The target is a PAS domain S-box protein, or possibly one domain of it. The site considered here spans a helix, neighbouring strands and loops, and the binder is a nanobody.

Target sequence: MLELAVVMNAQGVVEEWTPPAVEFFGFSAEEAVGKSLGDLIVPEALRPYHDMGFKRYVQTRQAHCVGFVVEIEALHKDGRLVPIEMKILPTEASEDLLFQAHIRRLTPES

Starting nanobody: QVQLVESGGGLVQAEGSLRLSCLVSGDIFDNAFMGWYRQAPGKQREFVARIYSTGLRNYADSVRGRFTISKDNSKKTLYLQMGSLQPEDTAVYYCRLGFFGNYWGQGTQVTVSS

Co-folded model of the target and the binder:
Amino acid sequence: MLELAVVMNAQGVVEEWTPPAVEFFGFSAEEAVGKSLGDLIVPEALRPYHDMGFKRYVQTRQAHCVGFVVEIEALHKDGRLVPIEMKILPTEASEDLLFQAHIRRLTPES
Amino acid sequence: QVQLVESGGGLVQAEGSLRLSCLVSGDIFDNAFMGWYRQAPGKQREFVARIYSTGLRNYADSVRGRFTISKDNSKKTLYLQMGSLQPEDTAVYYCRLGFFGNYWGQGTQVTVSS
Repeated sequence: MLELAVVMNAQGVVEEWTPPAVEFFGFSAEEAVGKSLGDLIVPEALRPYHDMGFKRYVQTRQAHCVGFVVEIEALHKDGRLVPIEMKILPTEASEDLLFQAHIRRLTPES
Repeated sequence: QVQLVESGGGLVQAEGSLRLSCLVSGDIFDNAFMGWYRQAPGKQREFVARIYSTGLRNYADSVRGRFTISKDNSKKTLYLQMGSLQPEDTAVYYCRLGFFGNYWGQGTQVTVSS
């Protein structure tokens, strides 16, 4: 089941960090809000590719009404990788374009 | 800057075998998990197999036991060994890197004749 974990702005900066996000990634809301989601949970070598992909998505007309699904191995605060499915959906709060990330854990078979 | 190039598709008889390859350019091969998807005519793209950066794997139920995903870090190449192929395996096969970029290859056609 996908759970709402993160609300972020069009630059990928975290505005809300939910109790599920604390559980999945280890960062408290105080540590996460105001930071780039990519800087928190994406391995350093992959950050430019993730940042570029999110920026490209946001620049499209679809970003106002169409979400997308990614599967990633996210970094936990303790350094371990957590395989997740993340569904990113646009939402508008007043006049701002925001994005919700809904997450579930993936469990490898072998 | 990241490019994925699939190869190894073709026409094969039912019960035959093929090995697909996906060559990945760039520095991300060792750090990303990867997968194969396929799309038959008139159908949605569907998951086939995934290999995580840890080496662990997942397979779709329809291919489990017949297909094997693997990678060779020295060659920066992802593989899909397909055995016991059936006509319903006919599709364009795509390789994918699993991160925000949603990077896909261009696909390679696999056609299984009865």

Residues are numbered sequentially along each chain, not by an antibody scheme. All structures and changes in binding are computed, and none has been checked by experiment. Each candidate is made from and compared with the baseline, the best design so far. Initially this is the starting nanobody, which has no reliable predicted placement on the target.

Problem 1. Does mutating serine 53 to threonine, in the binder's CDR2 loop, do anything to binding?

Solution. Not really: it is predicted to be about neutral. Thr53 hydrogen-bonds to and rests against target Glu73, but this brings no clear advantage, so serine stays.

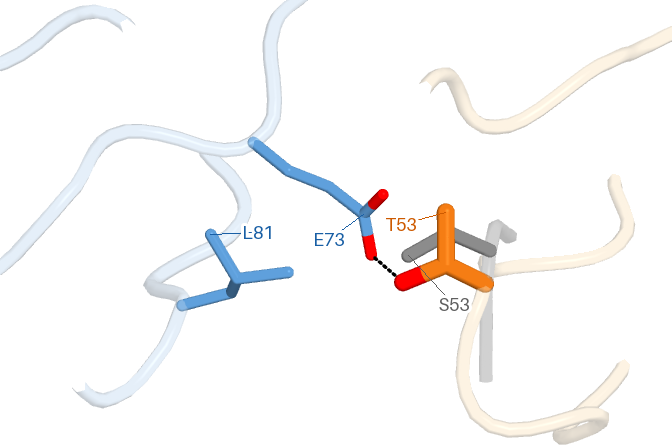
Serine 53 to threonine near target Glu73 and Leu81, with the old side chain gray, the new one orange and target residues blue. Dashes in these pictures mark polar contacts in a single prediction; the text counts only contacts that most of the models share.

Problem 2. How would glycine 98 to aspartate and phenylalanine 100 to glutamine, both in CDR3, change the interaction?

Solution. They are predicted to weaken it. The loop becomes more polar, but neither design is placed reliably enough for contacts to explain the result.

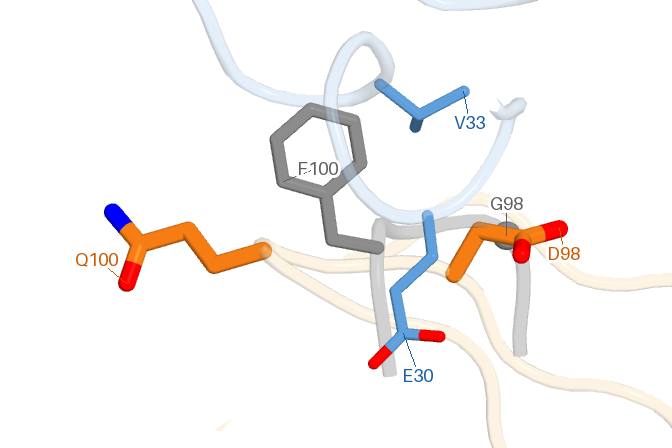
Glycine 98 to aspartate and phenylalanine 100 to glutamine near target Glu30 and Val33, with the old binder overlaid on the new pose.

Problem 3. Does asparagine 58 to histidine, in CDR2, hurt or help binding?

Solution. Neither, by prediction. Exchanging an amide for an imidazole ring leaves the binder's position uncertain, and asparagine is kept.

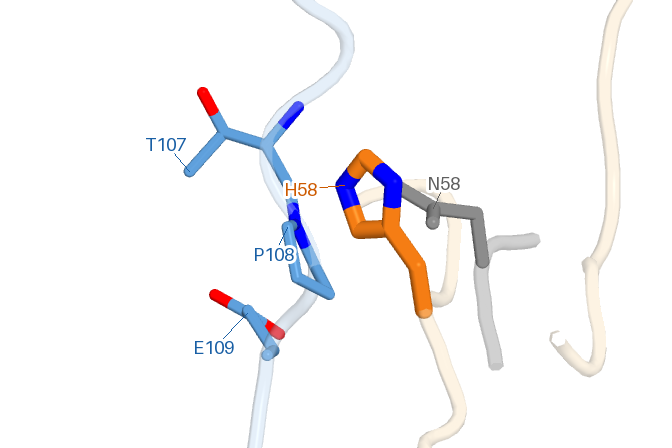
Asparagine 58 to histidine near target Thr107, Pro108 and Glu109.

Problem 4. What would you expect from serine 53 to leucine in CDR2?

Solution. Expect weaker binding. A larger hydrophobic group replaces the hydroxyl, but there are no dependable contacts to show why this fares worse.

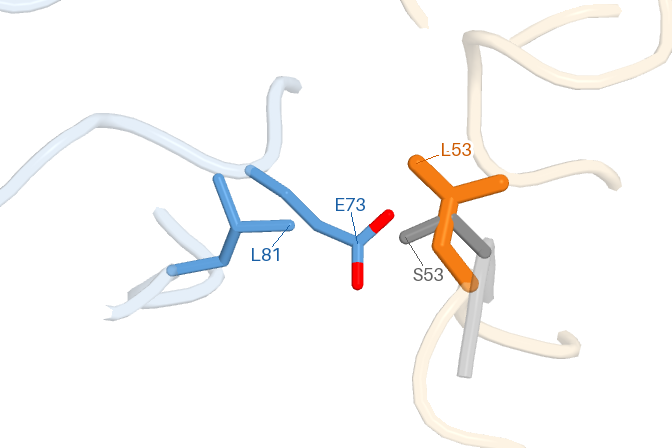
Serine 53 to leucine near target Glu73 and Leu81.

Problem 5. How do serine 53 to glutamate in CDR2 and phenylalanine 99 to leucine in CDR3 look for binding?

Solution. Poor: predicted binding deteriorates. The interface remains undefined, and the effects of the added charge and the lost ring cannot be separated.

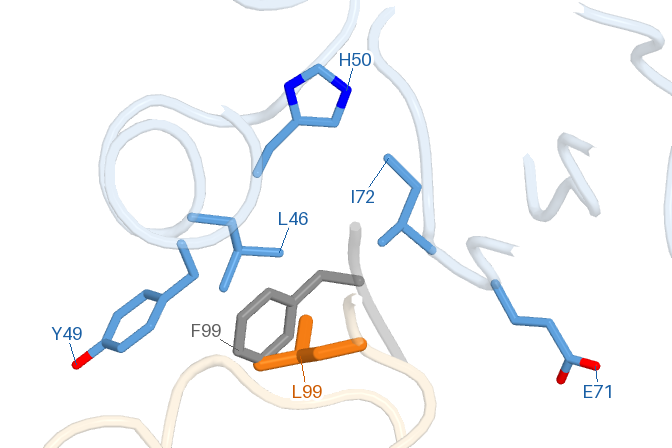
Phenylalanine 99 to leucine near target Leu46, Tyr49 and His50.

Problem 6. Do phenylalanine 33 to threonine in CDR1 and tyrosine 52 to leucine in CDR2 affect binding at all?

Solution. Yes, they strengthen it in the model. The binder now has a definite position, with Thr33 against target Glu71 and Leu52 against target Pro83. Shrinking two aromatic side chains may let it approach the strands, though neither mutation can take the credit alone. Both enter the baseline.

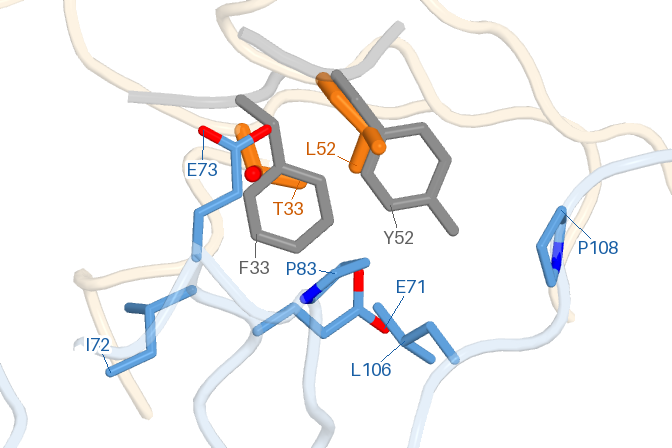
Phenylalanine 33 to threonine and tyrosine 52 to leucine near target Glu71 and Pro83.

Problem 7. How would arginine 50 to tyrosine in CDR2 and phenylalanine 99 to tyrosine in CDR3 change the interaction?

Solution. They are predicted to weaken it greatly. In the baseline, Arg50 forms a salt bridge with target Glu71 and touches Leu106, while binder Phe99 lies against target Leu46 and Tyr49. The candidate has no settled placement. Losing the positive charge, adding a hydroxyl at a hydrophobic contact, or both could be responsible.

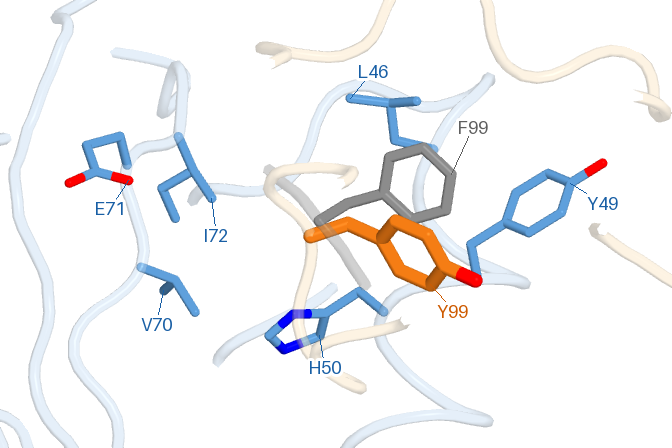
Phenylalanine 99 to tyrosine near target Leu46, Tyr49 and His50.

Problem 8. Does asparagine 102 to aspartate, in CDR3, hurt or help?

Solution. It hurts predicted binding. Asn102 hydrogen-bonds to the backbone of target Gly67, whereas the candidate cannot be positioned reliably. Aspartate's side chain cannot donate a hydrogen bond, and its negative charge may suit this glutamate-rich site poorly.

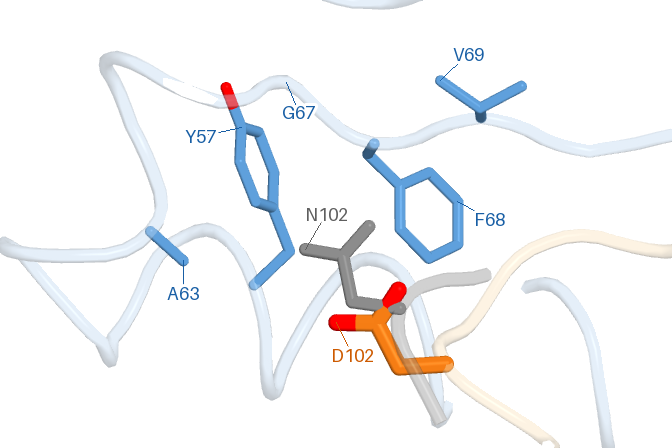
Asparagine 102 to aspartate near target Gly67, Phe68 and Val69, with the candidate overlaid on the baseline's pose.

Problem 9. What would you expect from glycine 98 to asparagine in CDR3?

Solution. Expect much stronger binding. Gly98 makes a backbone-to-backbone hydrogen bond with target Glu71. Asn98 uses its side chain to bond to the backbone of both Val69 and Glu71, and also presses against Glu71, plausibly fastening CDR3 to that target strand.

The binder shifts, so that its Thr33 bonds to the backbone of target Glu71 and its Thr54 bonds to and touches target Glu73. Binder Ile28 leaves target Tyr49, and binder Tyr37 and Ser53 lose their hydrogen bonds to those glutamates. This candidate becomes the baseline.

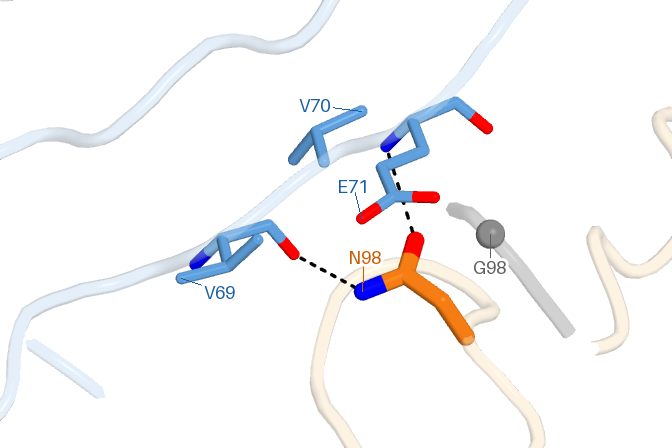
Glycine 98 to asparagine near target Val69, Val70 and Glu71.

Problem 10. How does glycine 101 to isoleucine, in CDR3, look for binding?

Solution. Very poor: computed binding falls sharply. Gly101 pairs backbone to backbone with target Val69, and with isoleucine no dependable pose remains. A branched side chain probably crowds this close approach or distorts the loop.

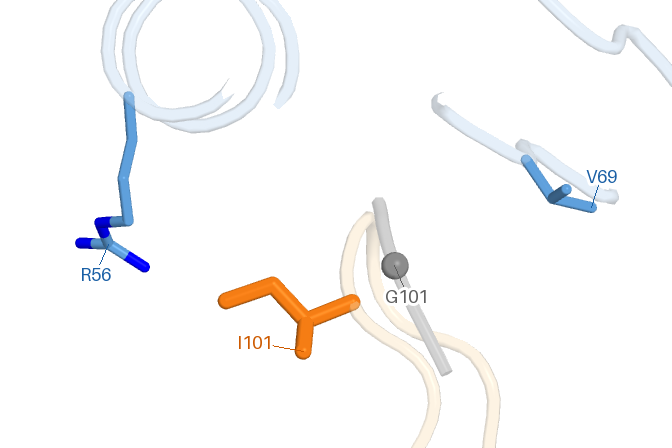
Glycine 101 to isoleucine near target Arg56 and Val69.

Problem 11. Do arginine 50 to threonine in CDR2 and phenylalanine 99 to leucine in CDR3 do anything to binding?

Solution. Yes, they weaken predicted binding greatly. Thr50 hydrogen-bonds to target Glu71, but lacks arginine's salt bridge there and its reach to target Leu106. Binder Leu99 still meets target Leu46 and Tyr49. The binder also shifts, gaining contacts with target Tyr49 while its Thr33 trades target Glu71 for Glu73. The lost salt bridge may matter, but neither mutation is isolated here.

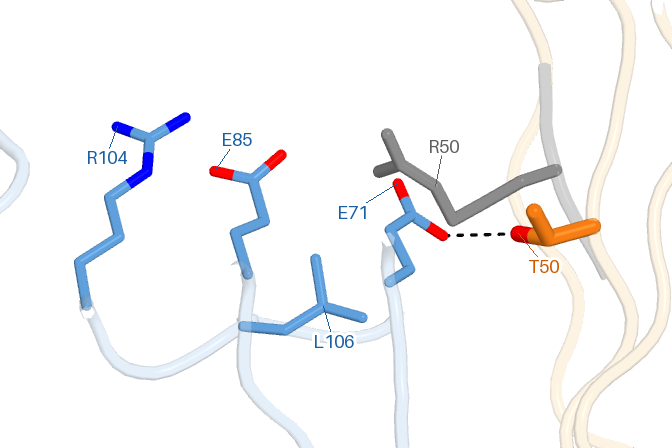
Arginine 50 to threonine near target Glu71, Glu85, Arg104 and Leu106.

Problem 12. How would threonine 54 to serine, in CDR2, change the interaction?

Solution. It would strengthen it, according to the prediction. Both residues hydrogen-bond to and sit against target Glu73, so the contacts do not explain why removing a methyl group helps. Ser54 joins the baseline.

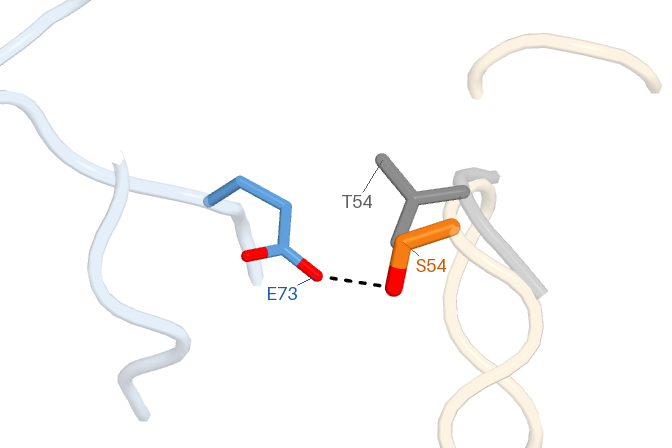
Threonine 54 to serine beside target Glu73.

Problem 13. Does leucine 52 to phenylalanine, in CDR2, hurt or help?

Solution. It hurts modelled binding. The ring keeps leucine's contacts with target Pro83 and Leu106 and adds Ile72 and Glu73, while binder Arg57 gains a backbone bond to target Glu109. However, binder Arg50 loses a salt bridge to target Glu85, and binder Ser54 and Leu56 lose packing against target Glu73 and Pro83, respectively. The larger residue seems to gain contacts at its neighbours' expense.

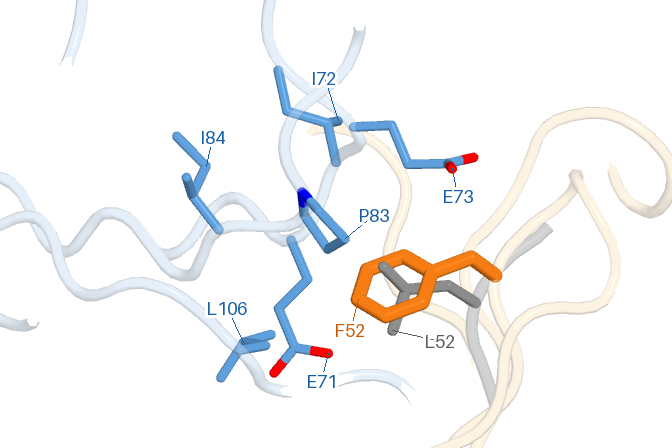
Leucine 52 to phenylalanine near target Ile72, Glu73, Pro83 and Leu106.

Problem 14. What would you expect from tyrosine 59 to histidine in CDR2 with phenylalanine 100 to aspartate in CDR3?

Solution. Expect far weaker binding. Phe100 nestles between helix and strand, among target Val42, Leu46, Tyr49, His50, Phe68, Val70 and Ile72. Asp100 retains only Tyr49, though it adds a salt bridge and a backbone hydrogen bond to target Arg56. Binder Tyr59 merely grazes target Glu109 and His59 makes no lasting contact, so vacating the largely hydrophobic pocket is the likelier cause.

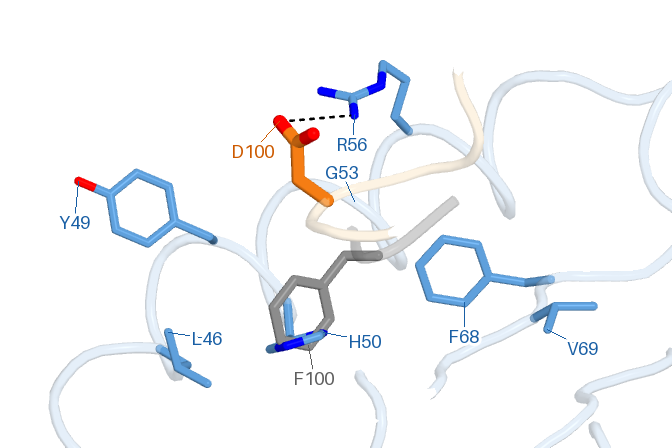
Phenylalanine 100 to aspartate near target Leu46, Tyr49, Arg56 and Phe68.

Problem 15. How does phenylalanine 100 to arginine, in CDR3, look for binding?

Solution. Very poor: predicted binding drops steeply. The ring that fills the pocket is gone, and the binder's position becomes uncertain. Taken with the aspartate result, this suggests that neither charge can substitute for hydrophobic packing here.

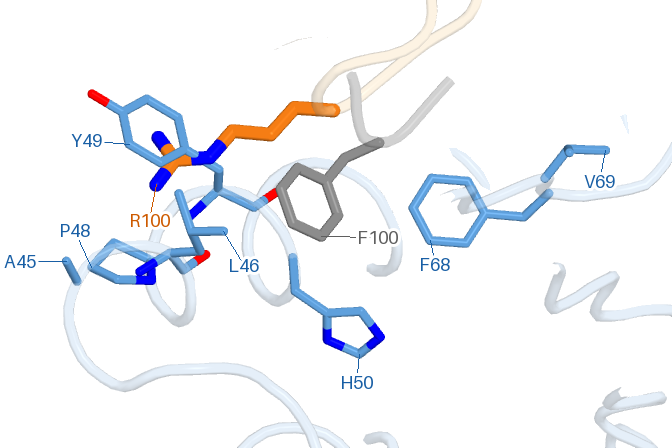
Phenylalanine 100 to arginine near target Leu46, Tyr49, His50 and Phe68, with the candidate overlaid on the baseline's pose.

Problem 16. Does asparagine 102 to aspartate do anything to binding in the current baseline?

Solution. Yes, it again weakens predicted binding. Either residue now only brushes target Val69, so the earlier hydrogen bond to target Gly67 cannot explain both results. Binder Arg50 loses its salt bridge to target Glu85. An unfavorable negative charge near an acidic site would fit both candidates.

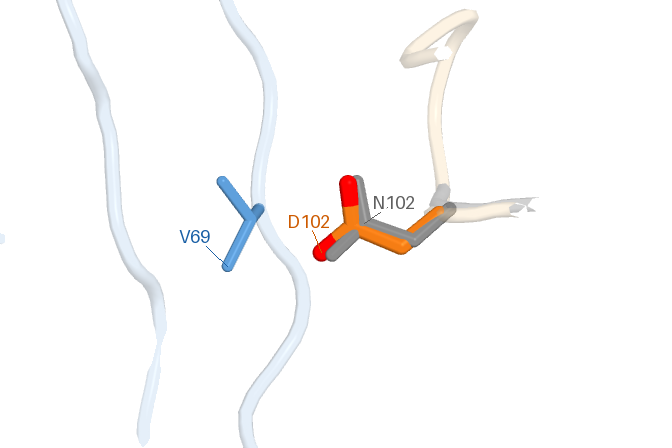
Asparagine 102 to aspartate beside target Val69.

Problem 17. How would phenylalanine 99 to leucine and asparagine 102 to serine, both in CDR3, change the interaction?

Solution. They are expected to weaken it severely. Phe99 leans on target Leu46 and Tyr49, whereas Asn102 hardly reaches target Val69. This points toward the lost ring, but the candidate has no trustworthy placement to confirm it.

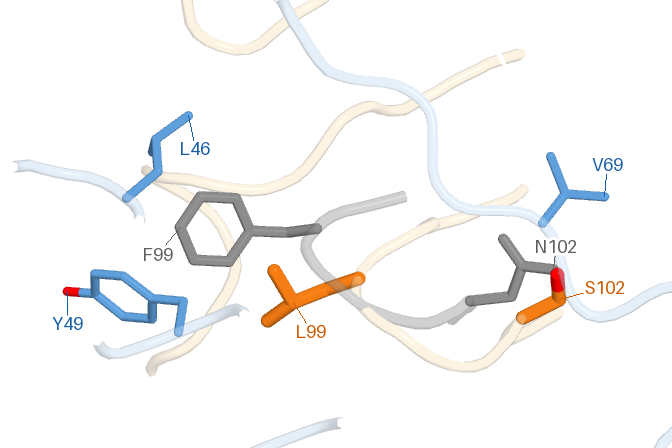
Phenylalanine 99 to leucine and asparagine 102 to serine near target Leu46, Tyr49 and Val69.

Problem 18. Do leucine 52 to phenylalanine in CDR2 and asparagine 98 to phenylalanine in CDR3 hurt or help?

Solution. They hurt predicted binding badly, and no clear pose survives. Phenylalanine cannot reproduce the side-chain hydrogen bonds from Asn98 to target Val69 and Glu71. Since Phe52 alone costs less, the mutation at position 98 probably adds to the damage.

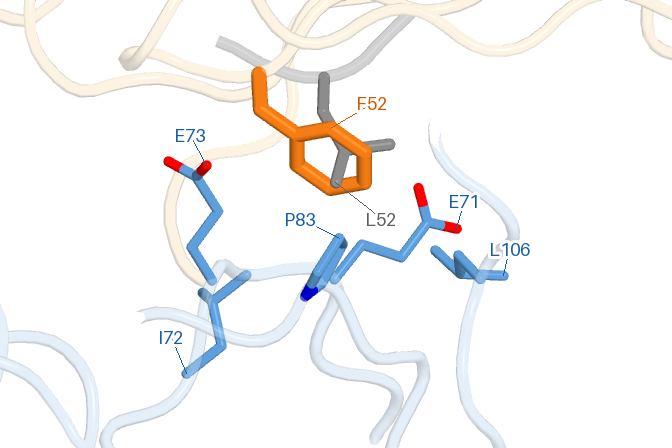
Leucine 52 to phenylalanine near target Glu71, Pro83 and Leu106.

Problem 19. What would you expect from phenylalanine 99 to leucine alone?

Solution. Expect much weaker binding. Leu99 keeps target Tyr49 but loses Leu46, which binder Asn31 now touches, and binder Ser54 loses its packing against target Glu73. Leucine reaches both helix residues when paired with Thr50 and that candidate also fares badly, so phenylalanine's broad, flat shape may matter more than simply making contact.

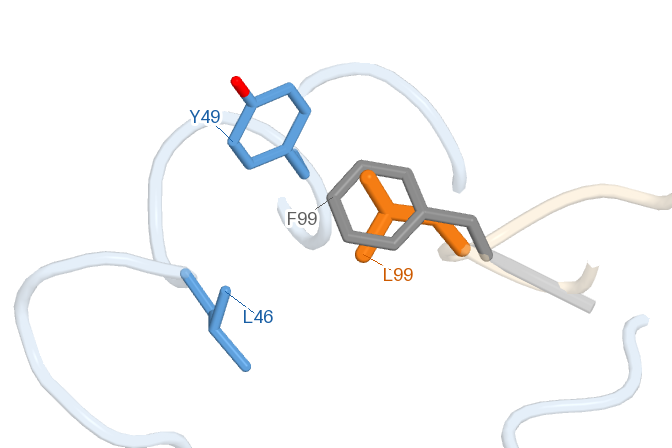
Phenylalanine 99 to leucine beside target Leu46 and Tyr49.

The best design carries phenylalanine 33 to threonine, tyrosine 52 to leucine, threonine 54 to serine and glycine 98 to asparagine. It is predicted to bind far better than the start, through a confidently modelled interface.

Final nanobody: QVQLVESGGGLVQAEGSLRLSCLVSGDIFDNATMGWYRQAPGKQREFVARILSSGLRNYADSVRGRFTISKDNSKKTLYLQMGSLQPEDTAVYYCRLNFFGNYWGQGTQVTVSS

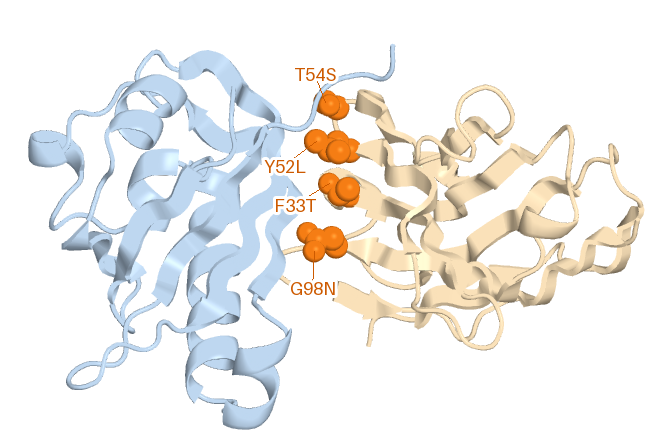
The final complex, with the target pale blue, the binder pale orange and side chains that differ from the start as orange spheres.

Against this target, the predictions favor a CDR3 that combines hydrophobic packing with backbone recognition. Phenylalanine at binder position 99 covers the helix, and another at 100 fills the adjoining pocket. Asparagine at 98 and glycine at 101 hold the exposed strand backbone around target Val69 and Glu71.

Around that core, they favor small hydroxyl residues and positive charges facing the target's glutamates. Binder Thr33 and Ser54 meet target Glu71 and Glu73. Binder Arg50 forms salt bridges with target Glu71 and Glu85, binder Arg96 with Glu71, and framework Arg64 with target Glu109. Leucines at binder positions 52 and 56 cover target Pro83 and the nearby loop, where binder Asn58 bonds to the backbone of target Thr107.

The predictions argue against extra bulk at binder positions 52 and 101, leucine at 99, a charge at 100 and aspartate at 102. Replacing Arg50 or Asn98 also looks costly, although that evidence comes mostly from paired mutations.